# Mutating a minibinder against a Herbiconiux tail assembly chaperone

The target was a tail assembly chaperone from Herbiconiux, or possibly one domain of it.

Target sequence: MTSPIDDFDAILDAAESAERAPVELEVALGDQVVTFEFIPMDGLEYSDLVATHPPRPTAQTDAGVGFNSHAAVRDLPVKYIRRVVDGERREITQEQWDRAFSRFLGRDVELAATCLWGVNFYTPNARVQQLKKA

Starting binder sequence: QHEEHDEDEDKSDAKELYEALKQAFQGAIDALEDLIRSLEREEEESEKNGDDSGKSRKKLIEFLYDMLEFMKETHEDRLEEIEKAIEEQQ

Modelled complex:
């Protein structure tokens, strides 16, 4: 009895139903703690976001990650970010994100940019390495 | 008037690029370490005050530590590739 052959449609079906693992970030906005959830982007949209935010010449971190992640996270499409309120996920509008981001302090921007890079580049690369070891 | 490009200038340019990339990689690692330390100080302050609301912060710290290890491994691999490329020019 030969082993089952490769079934690419079954692999694709499983991938399409898989939940994308997000990361949460708490930000102080005024006197409230707001939790944002960053969702992994569709790959072409992430690629386009990266391409439209080239690294700043004087920013050492930009050279390391390959783009201006601080400006990129400011411009993040809101379908990839949610609020978390008492365990429930709530959609936000682009206007709300723009307003919230305008109040972020330097550390908040650094953390948000790190979350963007983490869920879109680090997590997929770590996943490939993990699967190869299995 | 003409300029001639010699082999020693190409080797010097490659070494200068190598050092710049090395510093950029290390700079990104250092920045992430600073960010993690900042979050850890907040976690310690919350625990000292008996504040139990930092569950998201704890999960983020764990995620960032995993990212840090990934960056360190990537840094080593990139440096090895660049060193090989420079040696092949010699």
């Amino acid at each position: 009895m030969t082993s089952p052959i490769d079934d690419f449609d079954a692999i694709l079906d499983a991938a399409e139903s898989a939940e994308r693992a997000p990361v949460e970030l708490e930000v102080a906005l005024g006197d409230q703690v707001v939790t944002f959830e960053f969702i992994p982007m569709d790959g072409l949209e992430y690629s386009d976001l990266v391409a439209t935010h080239p690294p700043r010449p004087t920013a050492q971190t930009d050279a390391g990650v390959g783009f201006n992640s601080h400006a990129a996270v400011r411009d993040l499409p809101v379908k990839y970010i949610r609020r978390v309120v008492d365990g429930e996920r709530r959609e936000i509008t682009q206007e709300q994100w723009d307003r919230a981001f305008s109040r972020f302090l330097g550390r908040d921007v650094e953390l948000a940019a790190t979350c963007l890079w983490g869920v879109n580049f680090y997590t997929p690369n770590a996943r490939v390495q993990q699967l190869k070891k299995a | 008037q003409h300029e001639e490009h010699d082999e020693d200038e190409d080797k010097s340019d490659a070494k200068e690029l190598y050092e710049a990339l090395k510093q950029a990689f290390q700079g990104a690692i250092d920045a992430l370490e600073d960010l993690i330390r900042s979050l850890e100080r907040e976690e310690e302050e919350s625990e000292k005050n008996g504040d139990d609301s930092g569950k998201s912060r704890k999960k983020l710290i764990e995620f960032l530590y995993d990212m840090l290890e990934f960056m360190k491994e990537t840094h080593e691999d990139r440096l090895e590739e660049i060193e090989k490329a420079i040696e092949e020019q010699q």

All structures and mutational effects described here came from computation, and none was measured in the laboratory.

## The surface around target W117 and Y122

Variant 1 introduced A28F and F63Y into the starting binder, the initial reference. A28, in helix 1, had only grazed target T61 and G64, while F63, in helix 2, had rested against target V23, G118 and Y122. Predicted affinity rose, and the variant became the reference. F28 reached target V65 and W117. Y63 kept the old ring's packing and added hydrogen bonds to target T123 and the backbone of G118 and V119. Both the added nonpolar contact and the well-placed hydroxyl could have contributed.

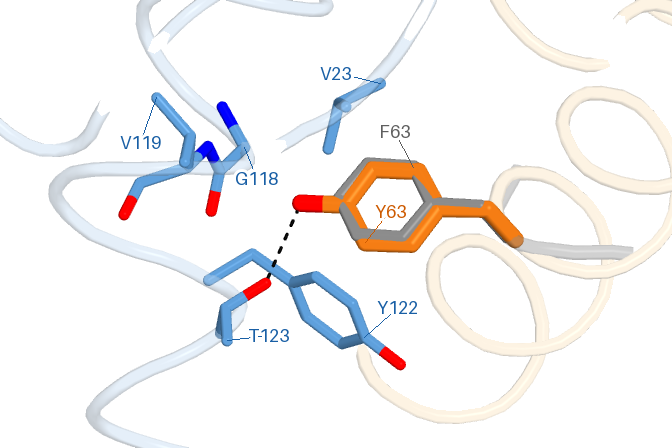
Binder F63Y beside target V23, G118, V119, Y122 and T123, with the old side chain gray, the new one orange and target residues blue. Here and below, any dashes link polar atoms that lie close in one sampled model; only those that persist from model to model count as bonds in the text.

Variant 2 combined A24K and M67Y. A24 had touched target A63, and M67 had lain against target T114, W117 and Y122, making a backbone hydrogen bond to Y122. The pair was predicted to be strongly deleterious and was discarded. No reliable binding geometry emerged, so the new contacts were unknown. A long lysine or a rigid tyrosine may have crowded a closely fitted surface.

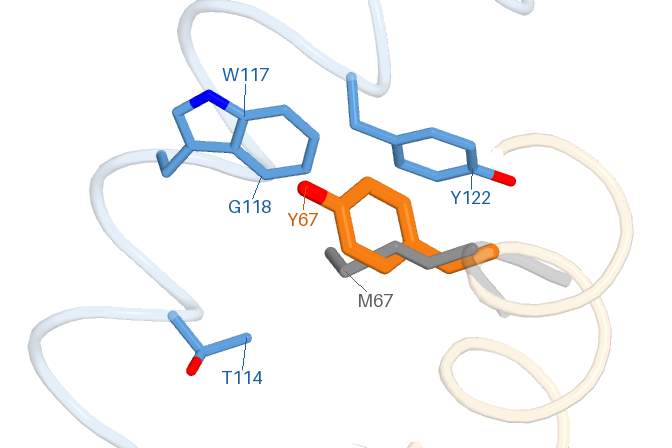
Binder M67Y, overlaid on the earlier pose, near target T114, W117, G118 and Y122.

Variant 3 carried E42W and Y63V. E42 had formed a salt bridge with target R107, and Y63 had supplied packing and hydrogen bonds around target G118. Predicted affinity fell sharply, leaving the reference in place. The complex could not be modelled with confidence. Tryptophan cannot form the salt bridge, and valine has neither the reach nor the hydroxyl of tyrosine, so either mutation might have been costly.

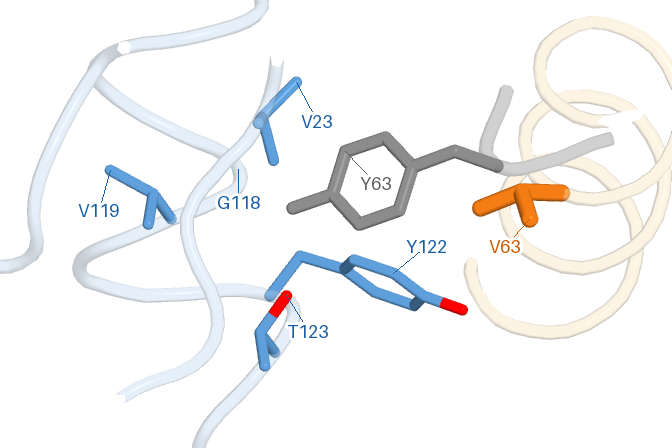
Binder Y63V, superimposed on the earlier pose, with target V23, G118, V119, Y122 and T123.

Variant 4 paired G54H with M67V. G54, in the binder's loop, had brushed target E26, while M67 had spanned target T114, W117 and Y122. This variant underperformed in silico and was dropped. H54 packed against target E26 and hydrogen-bonded to it, but binder R57 lost its salt bridge to that glutamate. V67 still met target W117 and Y122, without the T114 contact or the backbone hydrogen bond. Competition for E26 or valine's branched shape, which helices disfavor, may have outweighed the contacts gained.

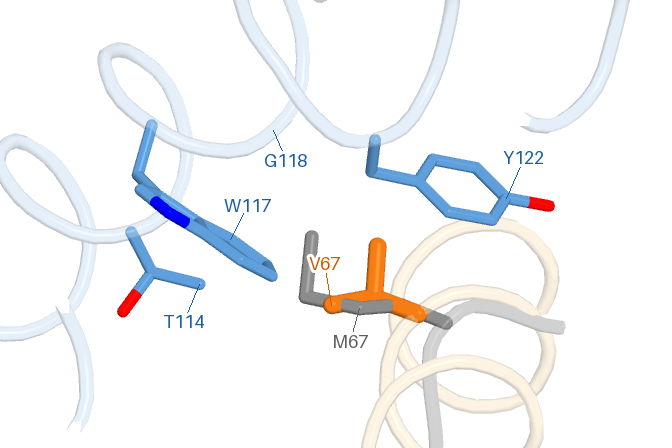
Binder M67V beside target T114, W117, G118 and Y122.

## Target L111 and the charged borders

Variant 5 contained F28Y, L35F and S56M. F28 had contacted target V65 and W117, L35 had met target E110 and L111, and S56 had hydrogen-bonded to target E24 while touching E26. A large fall in predicted affinity ruled the variant out. Its placement on the target was uncertain. A hydroxyl in nonpolar surroundings at position 28 or excess bulk at 35 offered possible explanations, neither tested alone.

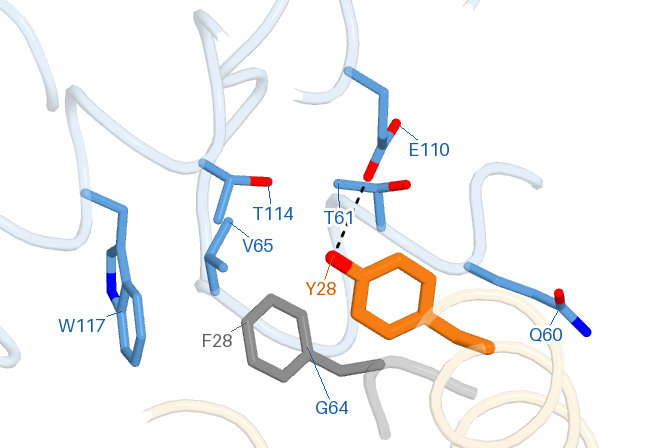
Binder F28Y among target Q60, T61, G64, V65, E110, T114 and W117.

In variant 6, the mutations were E42Y, S56K and D66Y. E42 had paired with target R107, S56 had engaged target E24 and E26, and D66 had skimmed target Y122. The combination underperformed severely in silico and was not kept. No dependable model of the complex was obtained. As in variant 3, removing the salt bridge to target R107 was a plausible cause, but other mutations accompanied it both times.

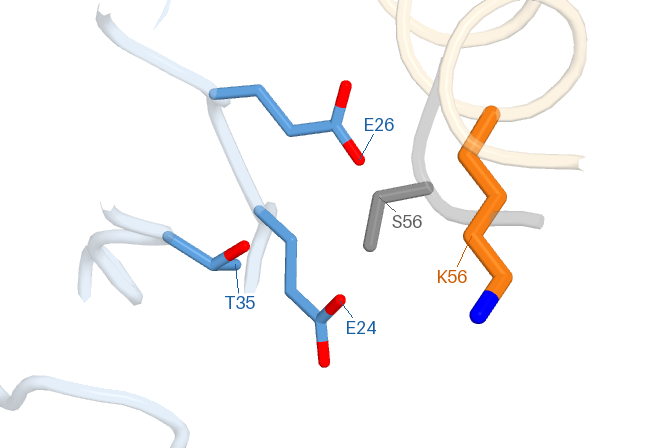
Binder S56K, overlaid on the earlier pose, near target E24, E26 and T35.

Variant 7 introduced F25L, R57E and L60E. F25 had lightly touched target G64, R57 had formed a salt bridge with target E26, and L60 had sat loosely beside target V23, E24, L25, L111 and C115. Predicted affinity dropped steeply, and the reference stood. Although the new contacts could not be assigned, both glutamates might have been repelled by target E24 and E26. E60 would also have brought a charge into largely nonpolar surroundings.

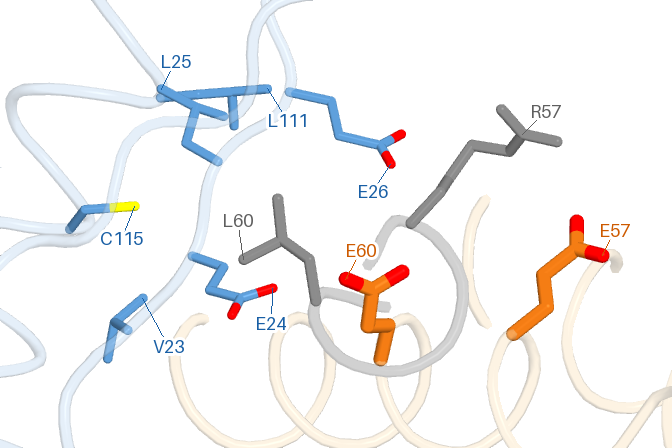
Binder L60E and R57E with target V23, E24, L25, E26, L111 and C115.

## The helical face from target E110 to Q129 and the patch near T61

Variant 8 combined the reversion Y63F with E88K. Y63 had hydrogen-bonded to target G118, V119 and T123, whereas E88 had made no persistent target contact. The pair was predicted to be deleterious and was set aside. F63 still packed against target V23, G118 and Y122, but the hydrogen bonds were gone, as was the one from binder M67 to target Y122. Because K88 also stayed clear of the target, the result pointed to the tyrosine hydroxyl as a useful feature.

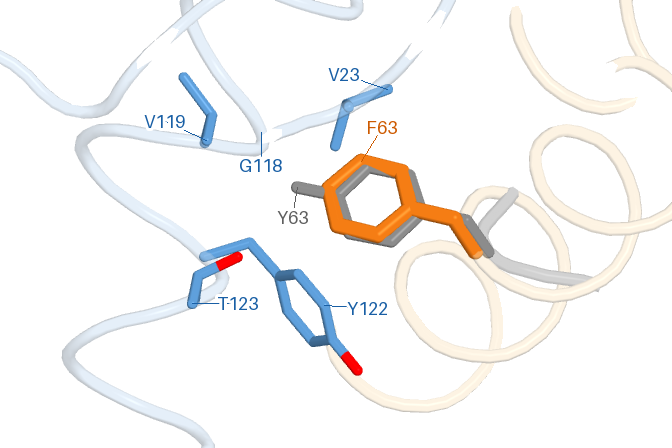
Binder Y63F beside target V23, G118, V119, Y122 and T123.

Variant 9 carried G27A, A31K and F70W. G27 and A31 had made only glancing contact with target Q60 and T61, respectively, and F70 had rested on target Y122 and N125. The variant outperformed the reference in silico and replaced it. A27 packed against target Q60, while K31 lay along target T61 and formed a salt bridge with E110. W70 extended the old ring's contacts to target A126 and Q129, hydrogen-bonding to the latter. Each larger side chain apparently reached underused surface, although their contributions could not be separated.

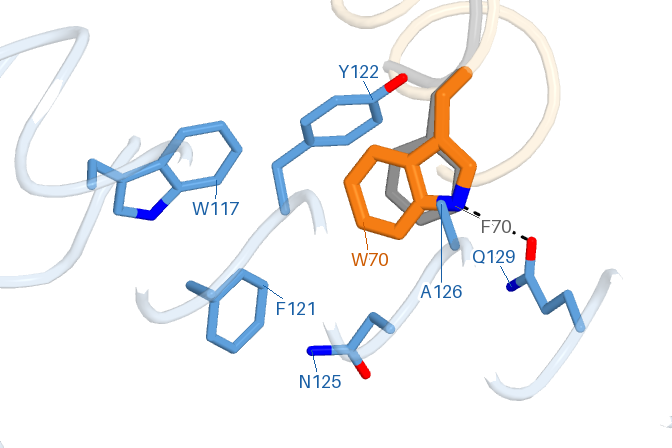
Binder F70W with target W117, F121, Y122, N125, A126 and Q129.

Variant 10 shortened two side chains through F28V and L35A. F28 had covered target V65 and W117, and L35 had covered target E110 and L111. The pair was predicted to be neutral and was not adopted. V28 touched target G64 and V65, A35 scarcely reached target L111, and binder A27 gained contact with target T61. Helix 1 may have settled enough to compensate for the smaller residues.

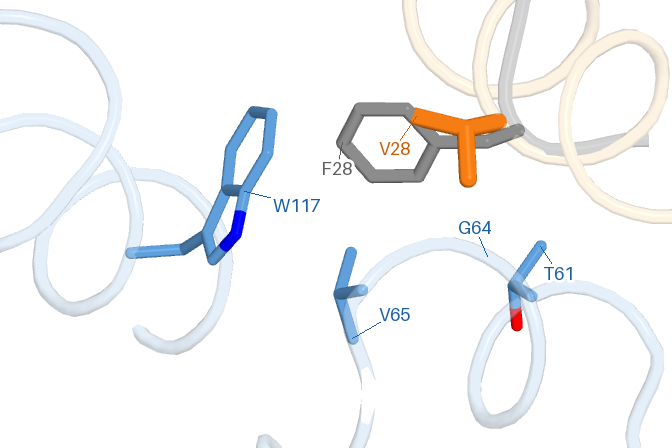
Binder F28V near target T61, G64, V65 and W117.

## The acidic strand and the surface around target T114

Variant 11 introduced S56D and R57H. S56 had hydrogen-bonded to target E24, and R57 had paired with target E26. Predicted affinity hardly moved, so the reference remained. Both interactions disappeared, leaving D56 in marginal contact with target E26, and H57 with target E26 and R107. These polar bonds probably contributed little, perhaps because water competes well at an interface's edge. Loss of the R57 salt bridge alone was therefore unlikely to explain variant 7.

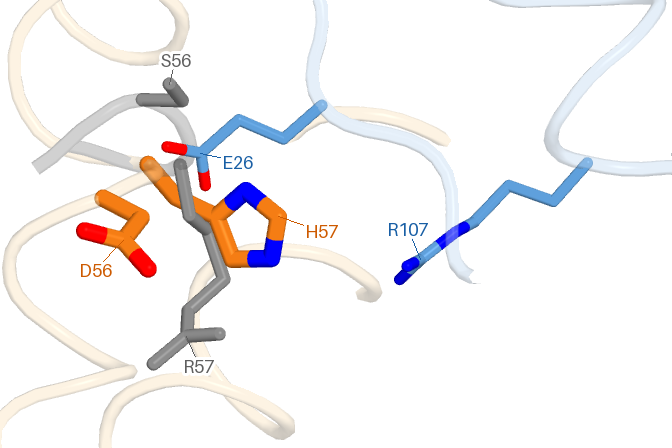
Binder S56D and R57H near target E26 and R107, with the old binder overlaid on the new pose.

Variant 12 paired M67A with M71V. M67 had contacted target T114, W117 and Y122, and M71 had also leaned on target W117. The mutations were predicted to be beneficial and entered the reference together. A67 retained packing against target W117 and Y122, and V71 against W117. Elsewhere, binder A27 gained contact with target T61, and binder F28 with target G64. Replacing two long, flexible side chains may have let the binder seat more closely. Alanine also suits a helix better than valine, a possible reason for the contrast with M67V in variant 4, although the accompanying mutations differed.

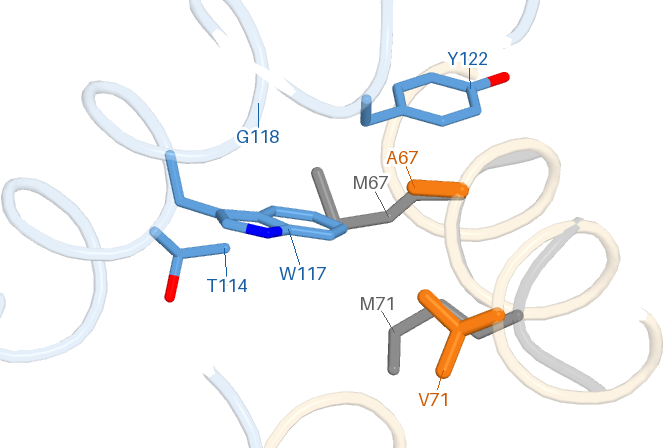
Binder M67A and M71V beside target T114, W117, G118 and Y122.

Variant 13 contained E9M, S12A and L64F. E9 and S12 had lacked lasting target contacts, and L64 had just reached target L111 and T114. In silico, the variant performed about as well as the reference, which was retained. M9 and A12 stayed off the interface, F64 packed against target L111 and T114, and binder L35 also met T114. The contacts did not explain why this extra packing brought no advantage.

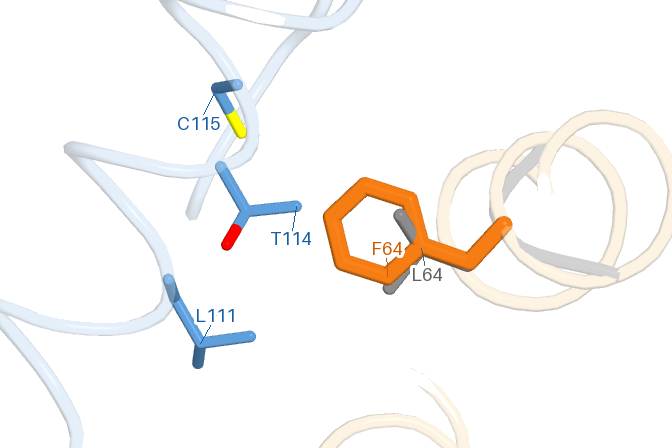
Binder L64F with target L111, T114 and C115.

Variant 14 combined S56R and Q89A. S56 had engaged target E24 and E26, while Q89 had no regular partner on the target. Predicted affinity was essentially unchanged, and neither mutation was kept. R56 formed a salt bridge with target E24 and packed against E24, E26 and T35, while A89 remained uninvolved. The cost of immobilizing and partly dehydrating arginine may have offset its attraction to the acidic strand.

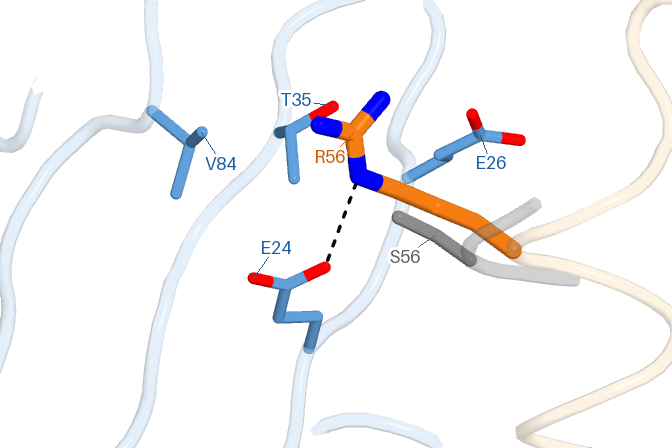
Binder S56R near target E24, E26, T35 and V84.

Variant 15 joined S56R to H75F. S56 had again started beside target E24 and E26, and H75 had grazed target G64. The predicted effect was neutral, leaving the reference unaltered. R56 reproduced its contacts from variant 14, and F75 made only the same faint contact as histidine. The repetition suggested that a salt bridge from position 56 offered little net benefit.

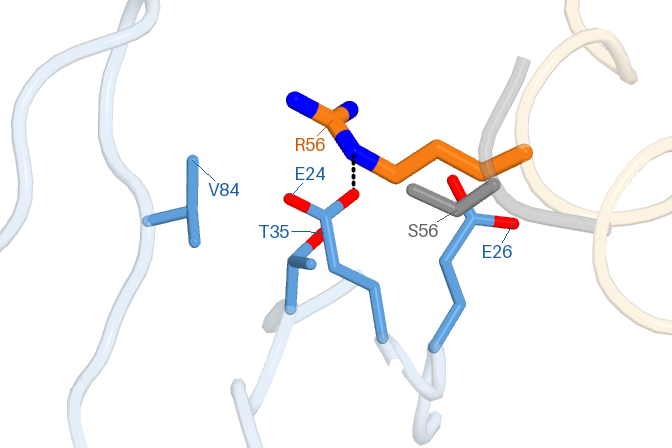
Binder S56R alongside target E24, E26, T35 and V84.

Variant 16 carried S53H, L64F and H75F. S53, in the loop, had no stable target contact, L64 had brushed target L111 and T114, and H75 had bordered target G64. Predicted affinity stayed level, and the variant was not adopted. H53 and F75 added no contacts. The extra packing of variant 13 returned, but binder A27 and F28 lost contact with target T61 and G64, respectively, so gains and losses may have cancelled.

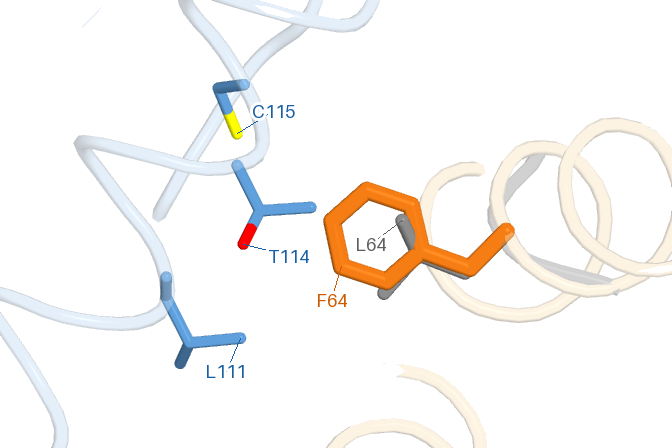
Binder L64F beside target L111, T114 and C115.

## The interface as a whole

Variant 12 was the best design overall. With G27A, A28F, A31K, F63Y, M67A, F70W and M71V, it far outperformed the starting binder in silico, and its interface was modelled with confidence.

Final binder sequence: QHEEHDEDEDKSDAKELYEALKQAFQAFIDKLEDLIRSLEREEEESEKNGDDSGKSRKKLIEYLYDALEWVKETHEDRLEEIEKAIEEQQ

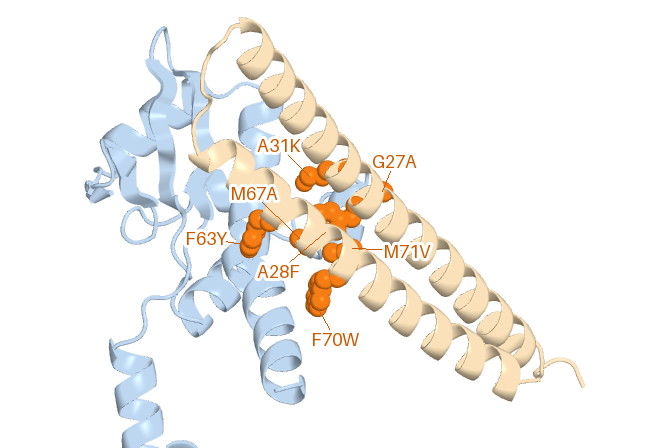
The whole final complex, with the target pale blue, the binder pale orange and side chains that differ from the start as orange spheres.

In binder helix 2, the predictions favored tyrosine at 63, the best-supported single choice, whose hydroxyl reached target T123 and the neighboring backbone. As parts of combined mutations, they also favored tryptophan at 70 and compact alanine and valine at 67 and 71, against target W117. In helix 1, the preferred arrangement had alanines at 24 and 27, nonpolar residues at 28, 35 and 39, lysine at 31 opposite target E110, and glutamate at 42 opposite target R107. Smaller nonpolar residues were tolerated at 28 and 35, while extra contacts from 56 or 64 brought no predicted gain.

The predictions argued against removing the hydroxyl of binder Y63. They also disfavored combinations that placed lysine at 24 with tyrosine at 67, enlarged both F28 and L35, replaced E42 with an aromatic residue, or put glutamates at 57 and 60 beside the target's acidic strand.